Q: What surface of the target does this binder cover?

A: The target is a nitrite reductase from Pseudomonadota, possibly a single domain of it. The covered surface pairs a hydrophobic patch of leucine and phenylalanine, on strands, with loops that present histidines, an arginine and an asparagine. All structures and outcomes here are computed predictions, and none is a measurement.

Q: The target sequence is: MEWLALGSIEEIPALGGRYVDTPQGQIAILRNENDEIFAVSNRCPHRGGPLSEGFVSGKIVFCPLHNWQIDLEKGEAMAPDHGCVKTFPVKIEDQQVWLGLVGVTP

The starting binder, an 82-residue minibinder, is: PSEELRRLLEEQALAYKRAMERIRRRARESGGPSGPSLEEIREFRRPYMRAHRRVMRYFRENGISEEESARLLWEPLKRAIQ

Folding the sequences together gives this model.
């Protein structure tokens, strides 16, 4: 598996995120209040909203367009909504955030 | 878009920007992982949610499809957060 260095966790806005362009497409890198990092395709399953610009709390991101809630662990819209997003592996080593470039679809 | 819709969209986008700025400013002032409380976050987002509901009501009342609404929502938001 190919790993991409994303820099320090401090470069990811708390309770929000950023995005990175990769051969796998644009990926949202999201940080919650507990400094957990999640990586998902940067397209809300509803209508393609930029999840990187969403509000993040716990294991959920709120899409900024229609406020769909997306489960960041499962890669799924939360009920009653439907749809999936790819998730990507993330690891933190020596304060460095690494992104795995192999997406998983639920 | 109509003048009314344009005004509603601009109000929503600005309210979103202000909410995120308040959340992120509060997080920086905390100087650590604790960040703002859930209650503070709800407070900071409340004006945005009100503006958002007005926009959604307009879409519903005027038969604007979900696909078209995504385009309409994104353009003013993109300008506001850049």
């Amino acid at each position: 598996m190919e790993w991409l260095a994303l820099g320090s966790i401090e470069e990811i806005p708390a309770l929000g995120g950023r995005y990175v362009d990769t051969p796998q497409g644009q990926i949202a890198i999201l940080r919650n209040e507990n400094d957990e990092i999640f990586a998902v395709s940067n397209r809300c399953p509803h209508r393609g909203g930029p999840l990187s610009e969403g509000f993040v709390s716990g294991k959920i991101v709120f899409c900024p367009l229609h406020n769909w809630q997306i489960d960041l662990e499962k890669g799924e819209a939360m009920a009653p909504d439907h749809g999936c997003v790819k998730t990507f592996p993330v690891k933190i080593e020596d304060q460095q955030v690494w992104l795995g470039l192999v997406g998983v679809t639920p | 878009p109509s003048e009314e819709l344009r005004r509603l969209l601009e109000e929503q986008a600005l309210a979103y920007k202000r909410a995120m700025e308040r959340i992120r400013r509060r997080a920086r002032e905390s100087g650590g992982p604790s960040g703002p409380s859930l209650e503070e976050i709800r407070e900071f987002r409340r004006p945005y949610m009100r503006a958002h509901r007005r926009v959604m009501r307009y879409f519903r009342e005027n038969g604007i499809s979900e696909e078209e609404s995504a385009r309409l929502l994104w353009e003013p938001l993109k300008r506001a957060i850049q």

How do they fit together?

A: Binder helices 1 and 2 and the loop between them cover target Leu15 and Phe55, while helix 3 runs along the target loops carrying His46, Arg47 and Pro64 to His66. Each variant is compared with the parent sequence, meaning the best design up to that point.

Q: What happens with Ala70 to Ile, in binder helix 3?

A: The predicted effect is negative. Ala70 rests against target Arg47, and with Ile the binder cannot be placed reliably. A bulky, branched side chain may not fit where a methyl group does.

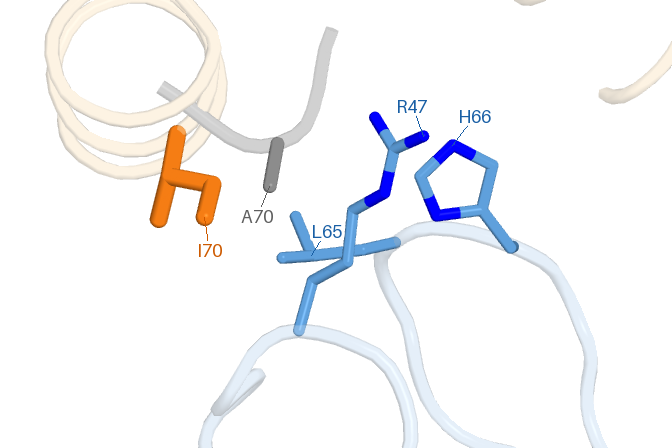
Binder Ala70 to Ile beside target Arg47, Leu65 and His66, with the old side chain gray, the new one orange and target residues blue. In every panel, a dashed line is a polar contact in that particular model; a bond that most other predictions lack is treated as absent in the text.

Q: What about Met20 to Ala in helix 1, with Glu66 to His and Leu73 to Tyr in helix 3?

A: Together they have a negative predicted effect. In the parent sequence, Glu66 hydrogen-bonds to target His46 and forms a salt bridge with target Arg47. Binder Leu73 lies against target Leu65 and His66, while Met20 only grazes the target. The variant has no dependable pose. Lost charge or crowding could be responsible, but no edit is isolated.

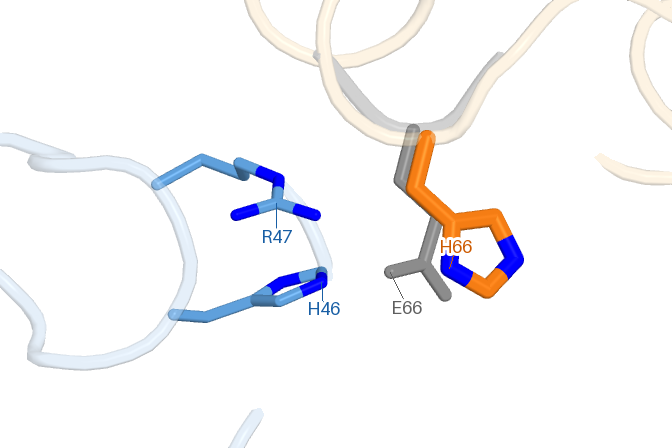
Binder Glu66 to His near target His46 and Arg47, overlaid on the parent pose.

Q: And Leu14 to Arg in helix 1, with Glu66 to Asp and Arg79 to Glu in helix 3?

A: The predicted effect is negative, and the binder's placement becomes uncertain. Of the three original residues, only Glu66 steadily contacts the target. Asp keeps its charge with a shorter reach, while the other edits alter charge elsewhere, so the contacts do not identify a cause.

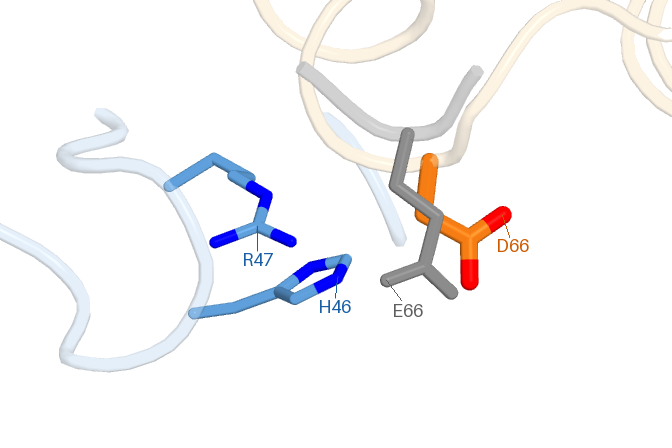
Binder Glu66 to Asp near target His46 and Arg47, overlaid on the parent pose.

Q: What does Glu67 to His do, one step along binder helix 3?

A: It has a negative predicted effect. Glu67 only brushes target Arg47, yet the variant has no reliable pose. The acid may offer a longer-range attraction to that arginine, since direct contact explains little.

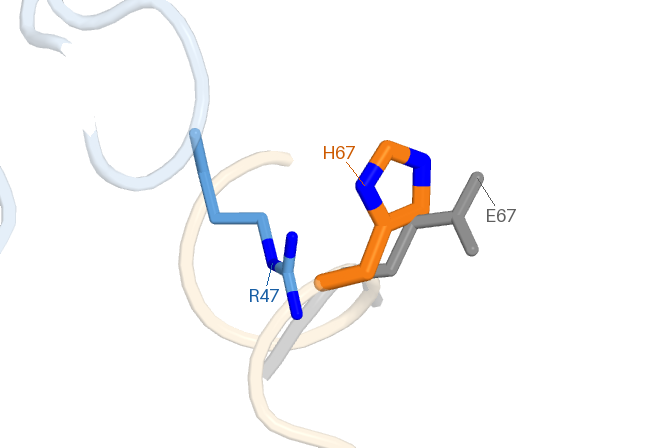
Binder Glu67 to His beside target Arg47, overlaid on the parent pose.

Q: Suppose the only edit is binder Glu66 to Arg?

A: In the prediction, the effect is negative. The acid that pairs with target Arg47 becomes a positively charged side chain, and no clear pose emerges. Repulsion between the arginines is a plausible reason.

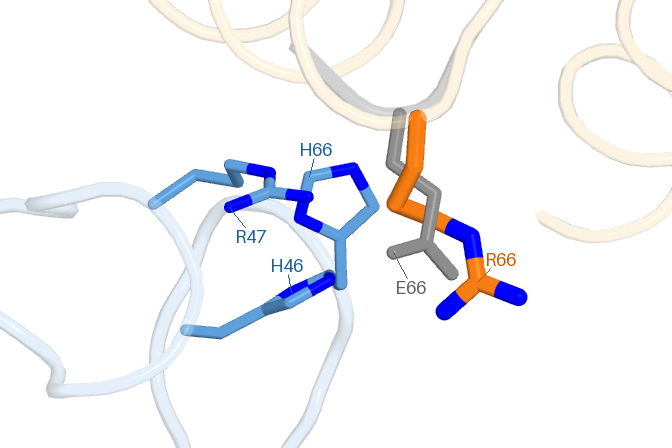
Binder Glu66 to Arg among target His46, Arg47 and His66, overlaid on the parent pose.

Q: How about Tyr16 to Ile and Arg24 to Lys in helix 1, plus Leu77 to Gly in helix 3?

A: The predicted effect is about neutral, so the parent sequence stays. Binder Tyr16 hydrogen-bonds to the backbone of target Glu53 and, like binder Leu77, touches target Pro64, while Arg24 only skims the target. In the variant the binder shifts: Ile16 meets target Phe55, Lys24 meets target Leu15, and the Gly77 backbone hydrogen-bonds to target Tyr19. Binder Ile41 also moves from target Phe55 to Phe62. Gains and losses seem to balance.

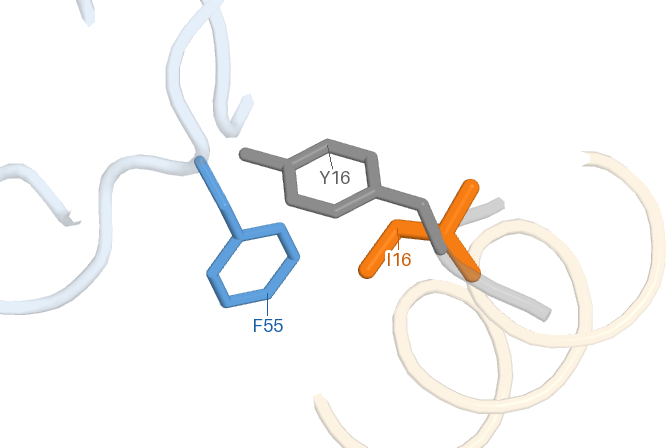
Binder Tyr16 to Ile beside target Phe55, with the old binder overlaid on the new pose.

Q: What comes of Ala27 to Tyr in helix 1, with Ile41 to Met and Arg45 to Phe in helix 2?

A: This combination's predicted effect is negative. Binder Ile41 and Arg45 both lean on target Phe55, and Arg45 hydrogen-bonds to target Asn67, whereas Ala27 has no steady contact. The variant cannot be placed with confidence. Phe cannot supply that hydrogen bond, though the other edits may also contribute.

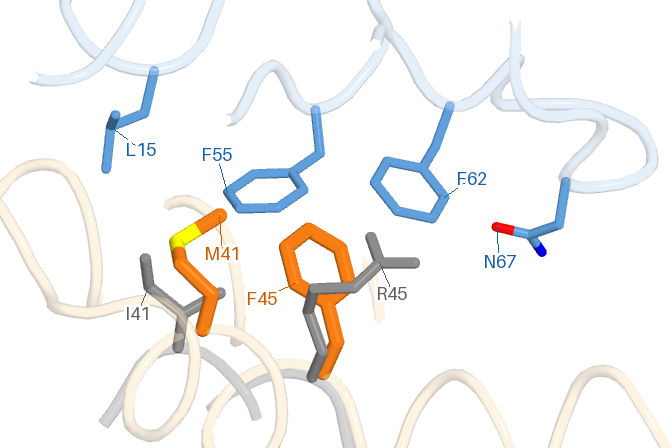
Binder Ile41 to Met and Arg45 to Phe near target Leu15, Phe55, Phe62 and Asn67, overlaid on the parent pose.

Q: And binder Arg45 to Val by itself?

A: The predicted effect is again negative, with no trustworthy pose. Arginine offers a long hydrocarbon stem to target Phe55 and a polar tip to target Asn67. Valine probably replaces neither, and it is also less suited to a helix.

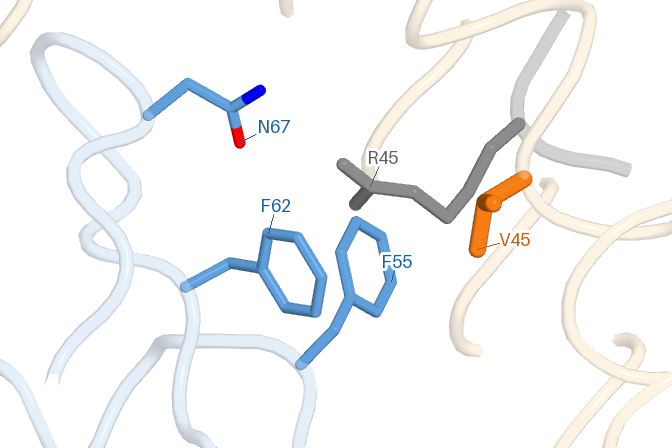
Binder Arg45 to Val with target Phe55, Phe62 and Asn67.

Q: How does binder Glu66 to Tyr fare?

A: Its predicted effect is negative. Tyrosine can hydrogen-bond, but it has no charge for the salt bridge to target Arg47, and its ring may crowd target His46. The pose is too uncertain to show any new contacts.

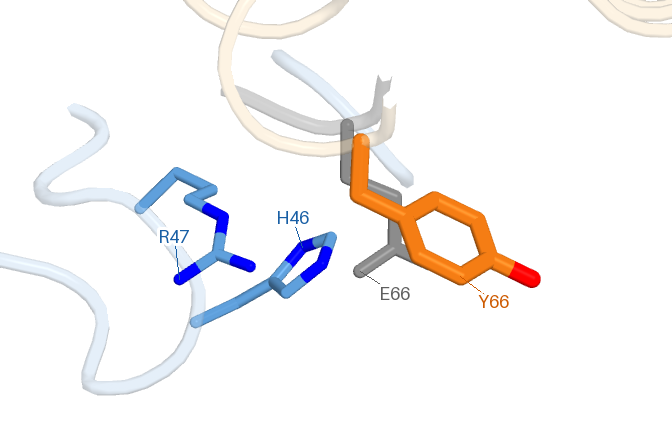
Binder Glu66 to Tyr near target His46 and Arg47, overlaid on the parent pose.

Q: What about Tyr16 to Leu and Ile23 to Thr in helix 1, with Tyr48 to Ile in helix 2?

A: As a set, they have a negative predicted effect and leave the pose unresolved. The binder gives up the tyrosines that hydrogen-bond to the target's Glu53 backbone and Asn67, and Thr23 brings a polar group to where Ile23 covers target Leu15 and Phe55. Any of these changes could matter.

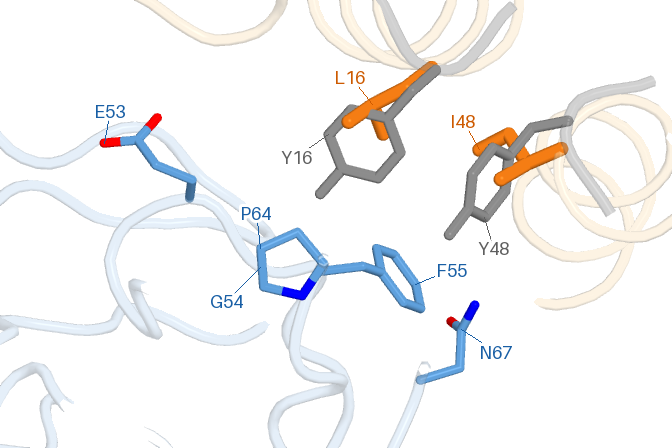
Binder Tyr16 to Leu and Tyr48 to Ile near target Glu53, Phe55, Pro64 and Asn67, overlaid on the parent pose.

Q: What happens with Pro33 to Lys and Pro36 to Val in the binder loop, plus Ile41 to Phe in helix 2?

A: The predicted effect is positive and large, and this variant becomes the parent sequence. Where Ile41 touches target Phe55, Phe41 spreads across target Leu15, Phe55, Ser57 and Phe62. Val36 keeps the contact with target Leu15, and position 33 still only grazes the target. Binder Tyr16 and Ala19 now reach target Phe55 and binder Arg45 reaches target Phe62, although binder Met56 leaves target His66. An aromatic ring filling the hydrophobic patch is the likeliest explanation, but the edits arrive together, so none can take sole credit.

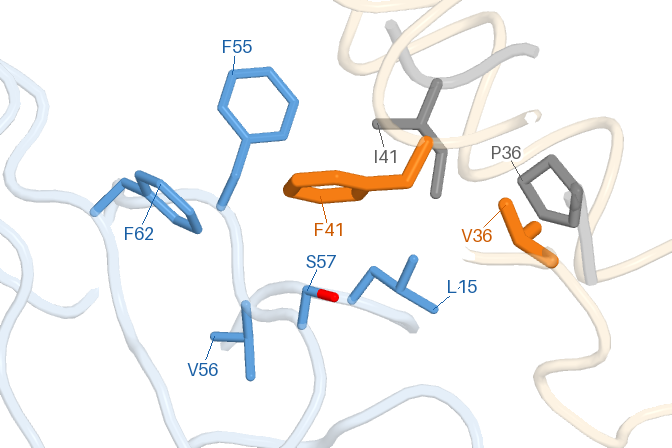
Binder Ile41 to Phe and Pro36 to Val with target Leu15, Phe55, Val56, Ser57 and Phe62.

Q: On this parent sequence, what does Glu66 to Asp do alone?

A: It has a positive predicted effect and is carried forward. Asp66 keeps the hydrogen bond to target His46 and lies against both His46 and Arg47, though without the salt bridge. Binder Trp74 also gains contact with target Glu53. The shorter acid may let helix 3 settle more snugly. The earlier negative result with Asp66 therefore may reflect its companion edits or the different parent sequence.

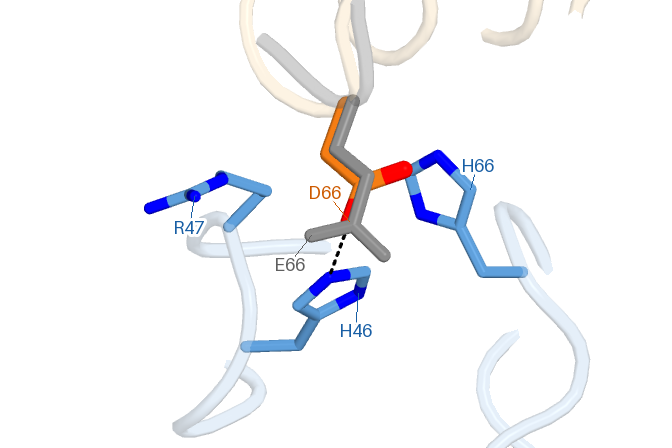
Binder Glu66 to Asp with target His46, Arg47 and His66.

Q: And Met20 to Tyr in helix 1, with Ala70 to Tyr and Leu73 to Ser in helix 3?

A: Here the predicted effect is strongly negative. In the parent sequence, Met20 touches target Phe55, Ala70 sits just within reach of target Arg47, Leu65 and His66, and Leu73 covers the latter two. The variant has no credible pose. The tyrosines may be too large and the serine too small and polar, but their shares cannot be separated.

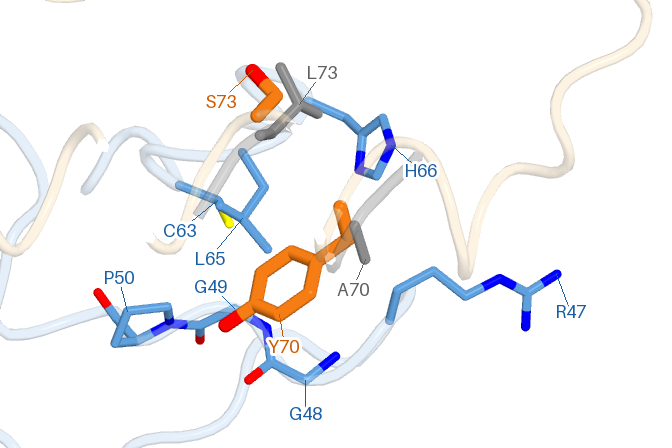
Binder Ala70 to Tyr and Leu73 to Ser near target Arg47, Pro50, Leu65 and His66, overlaid on the parent pose.

Q: What about Lys33 to Pro in the loop, Glu43 to Arg in helix 2 and Ile81 to Leu in helix 3?

A: The predicted effect is positive, and all three edits enter the parent sequence. Lys33 hardly meets the target, whereas the restored Pro33 nestles against target Ala14, Leu15, Arg31 and Glu33. Binder position 43 has no steady contact either way, Leu81 keeps the contact with target Glu53, and binder Phe41 adds target Val56. A compact, rigid proline may help seat the loop, though it is not tested alone.

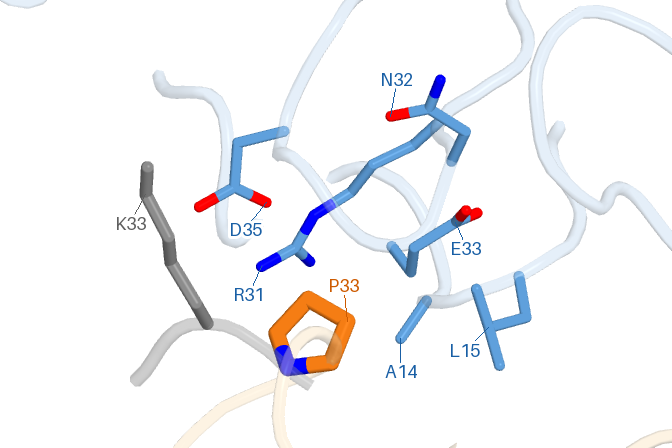
Binder Lys33 to Pro near target Ala14, Leu15, Arg31 and Glu33, with the old binder overlaid on the new pose.

Q: How does Leu77 to Ser, in binder helix 3, turn out?

A: It has a large negative predicted effect. Leu77 makes a nonpolar contact with target Pro64 that a small polar serine probably cannot keep, and the pose becomes unreliable. Gly is tolerated here in an earlier variant, but with other edits and a shifted pose, so the need for leucine may depend on this arrangement.

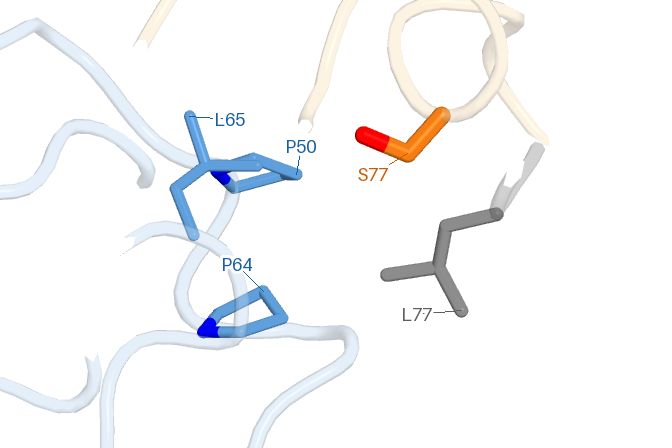
Binder Leu77 to Ser near target Pro50, Pro64 and Leu65, overlaid on the parent pose.

Q: What of Gln12 to Asn and Arg24 to Gln in helix 1, with Ser34 to Ala in the loop?

A: Their predicted effect is roughly neutral, and they are not kept. Gln24 loses the contact Arg24 makes with target Pro13 but retains its hydrogen bond to the backbone of target Ala14. Binder position 34 bonds to target Glu33 backbone to backbone, which Ala also does, and position 12 has no steady contact. The preserved hydrogen bonds may explain the tolerance.

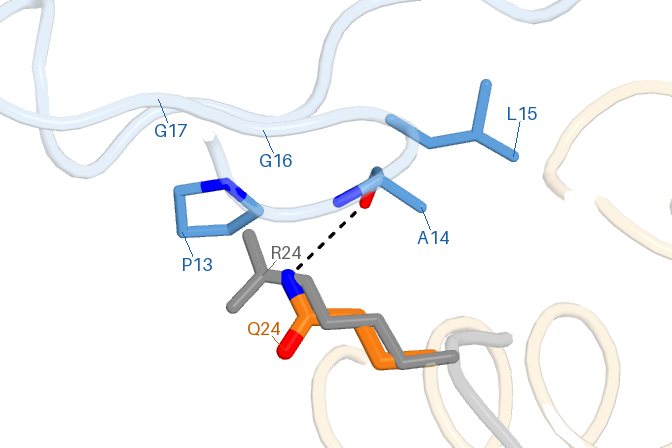
Binder Arg24 to Gln with target Pro13, Ala14, Leu15, Gly16 and Gly17.

Q: And Pro33 to Trp, in the binder loop?

A: The effect is predicted to be strongly negative. Pro33 fits against target Ala14, Leu15, Arg31 and Glu33, and with Trp no convincing pose remains. The large ring may overfill that niche, and the loop also loses proline's rigidity.

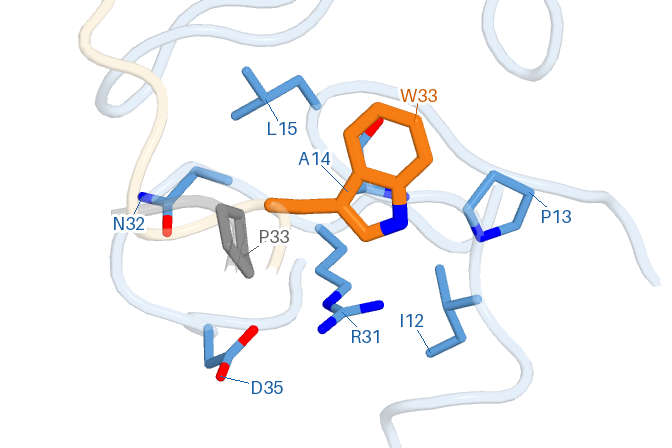
Binder Pro33 to Trp near target Ala14, Leu15, Arg31 and Asp35, overlaid on the parent pose.

Q: What happens with Ala27 to Ile, Tyr48 to Val and Asp66 to Tyr, one in each binder helix?

A: A large negative effect is predicted, with no settled pose. Binder Ala27 and Tyr48 touch the target only lightly in this parent sequence, while Asp66 engages target His46 and Arg47. Replacing the acid is the leading suspect, since Tyr66 alone is also unfavorable earlier, but the other edits may add to the loss.

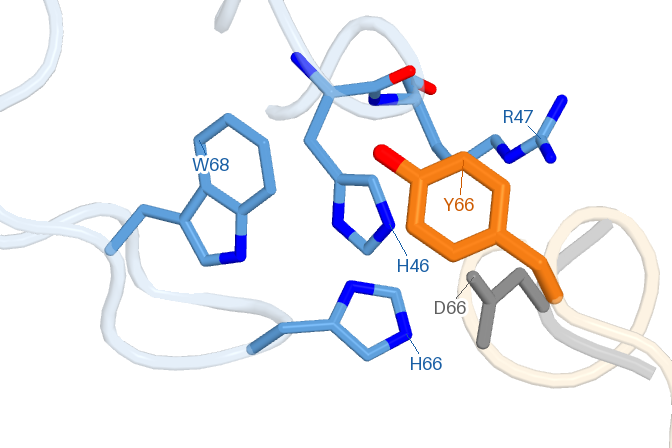
Binder Asp66 to Tyr near target His46, Arg47, His66 and Trp68, overlaid on the parent pose.

Q: Which design ranks best overall?

A: It is the one carrying Pro36 to Val, Ile41 to Phe, Glu43 to Arg, Glu66 to Asp and Ile81 to Leu, with Pro33 back in place. It ranks far above the start, and its interface is predicted with confidence.

Its sequence is: PSEELRRLLEEQALAYKRAMERIRRRARESGGPSGVSLEEFRRFRRPYMRAHRRVMRYFRENGISDEESARLLWEPLKRALQ

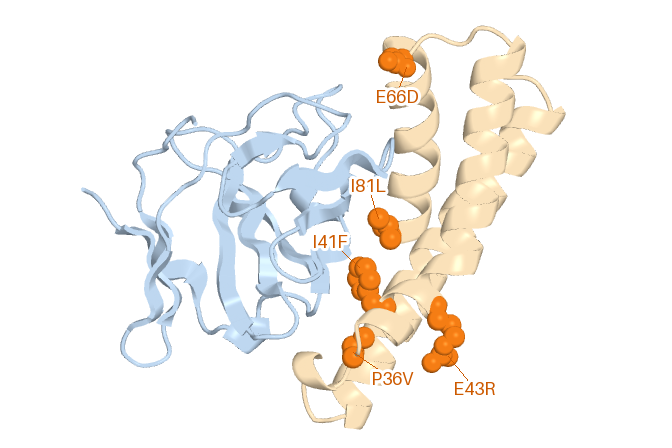
The whole final complex, with the target pale blue, the binder pale orange and side chains that differ from the start as orange spheres.

Q: So what does this target want from a binder?

A: The predictions favor broad hydrophobic cover of target Leu15, Phe55 and Phe62, supplied by an aromatic Phe41 together with binder Tyr16, Ala19, Met20, Ile23 and Val36. Beside these, they favor a long Arg45 that also hydrogen-bonds to target Asn67, and a compact Pro33 in the binder loop. In helix 3, they favor a short acid at 66 facing target His46 and Arg47, a small residue at 70, and nonpolar Leu73, Trp74 and Leu77 over target Pro50, Pro64 and Leu65.

They disfavor Arg or Tyr at binder position 66, His in place of Glu67, added bulk at 33 or 70, Val at 45 and Ser at 77. Preferences drawn from grouped edits, including Phe41, or from contacts alone are less certain than those from single edits.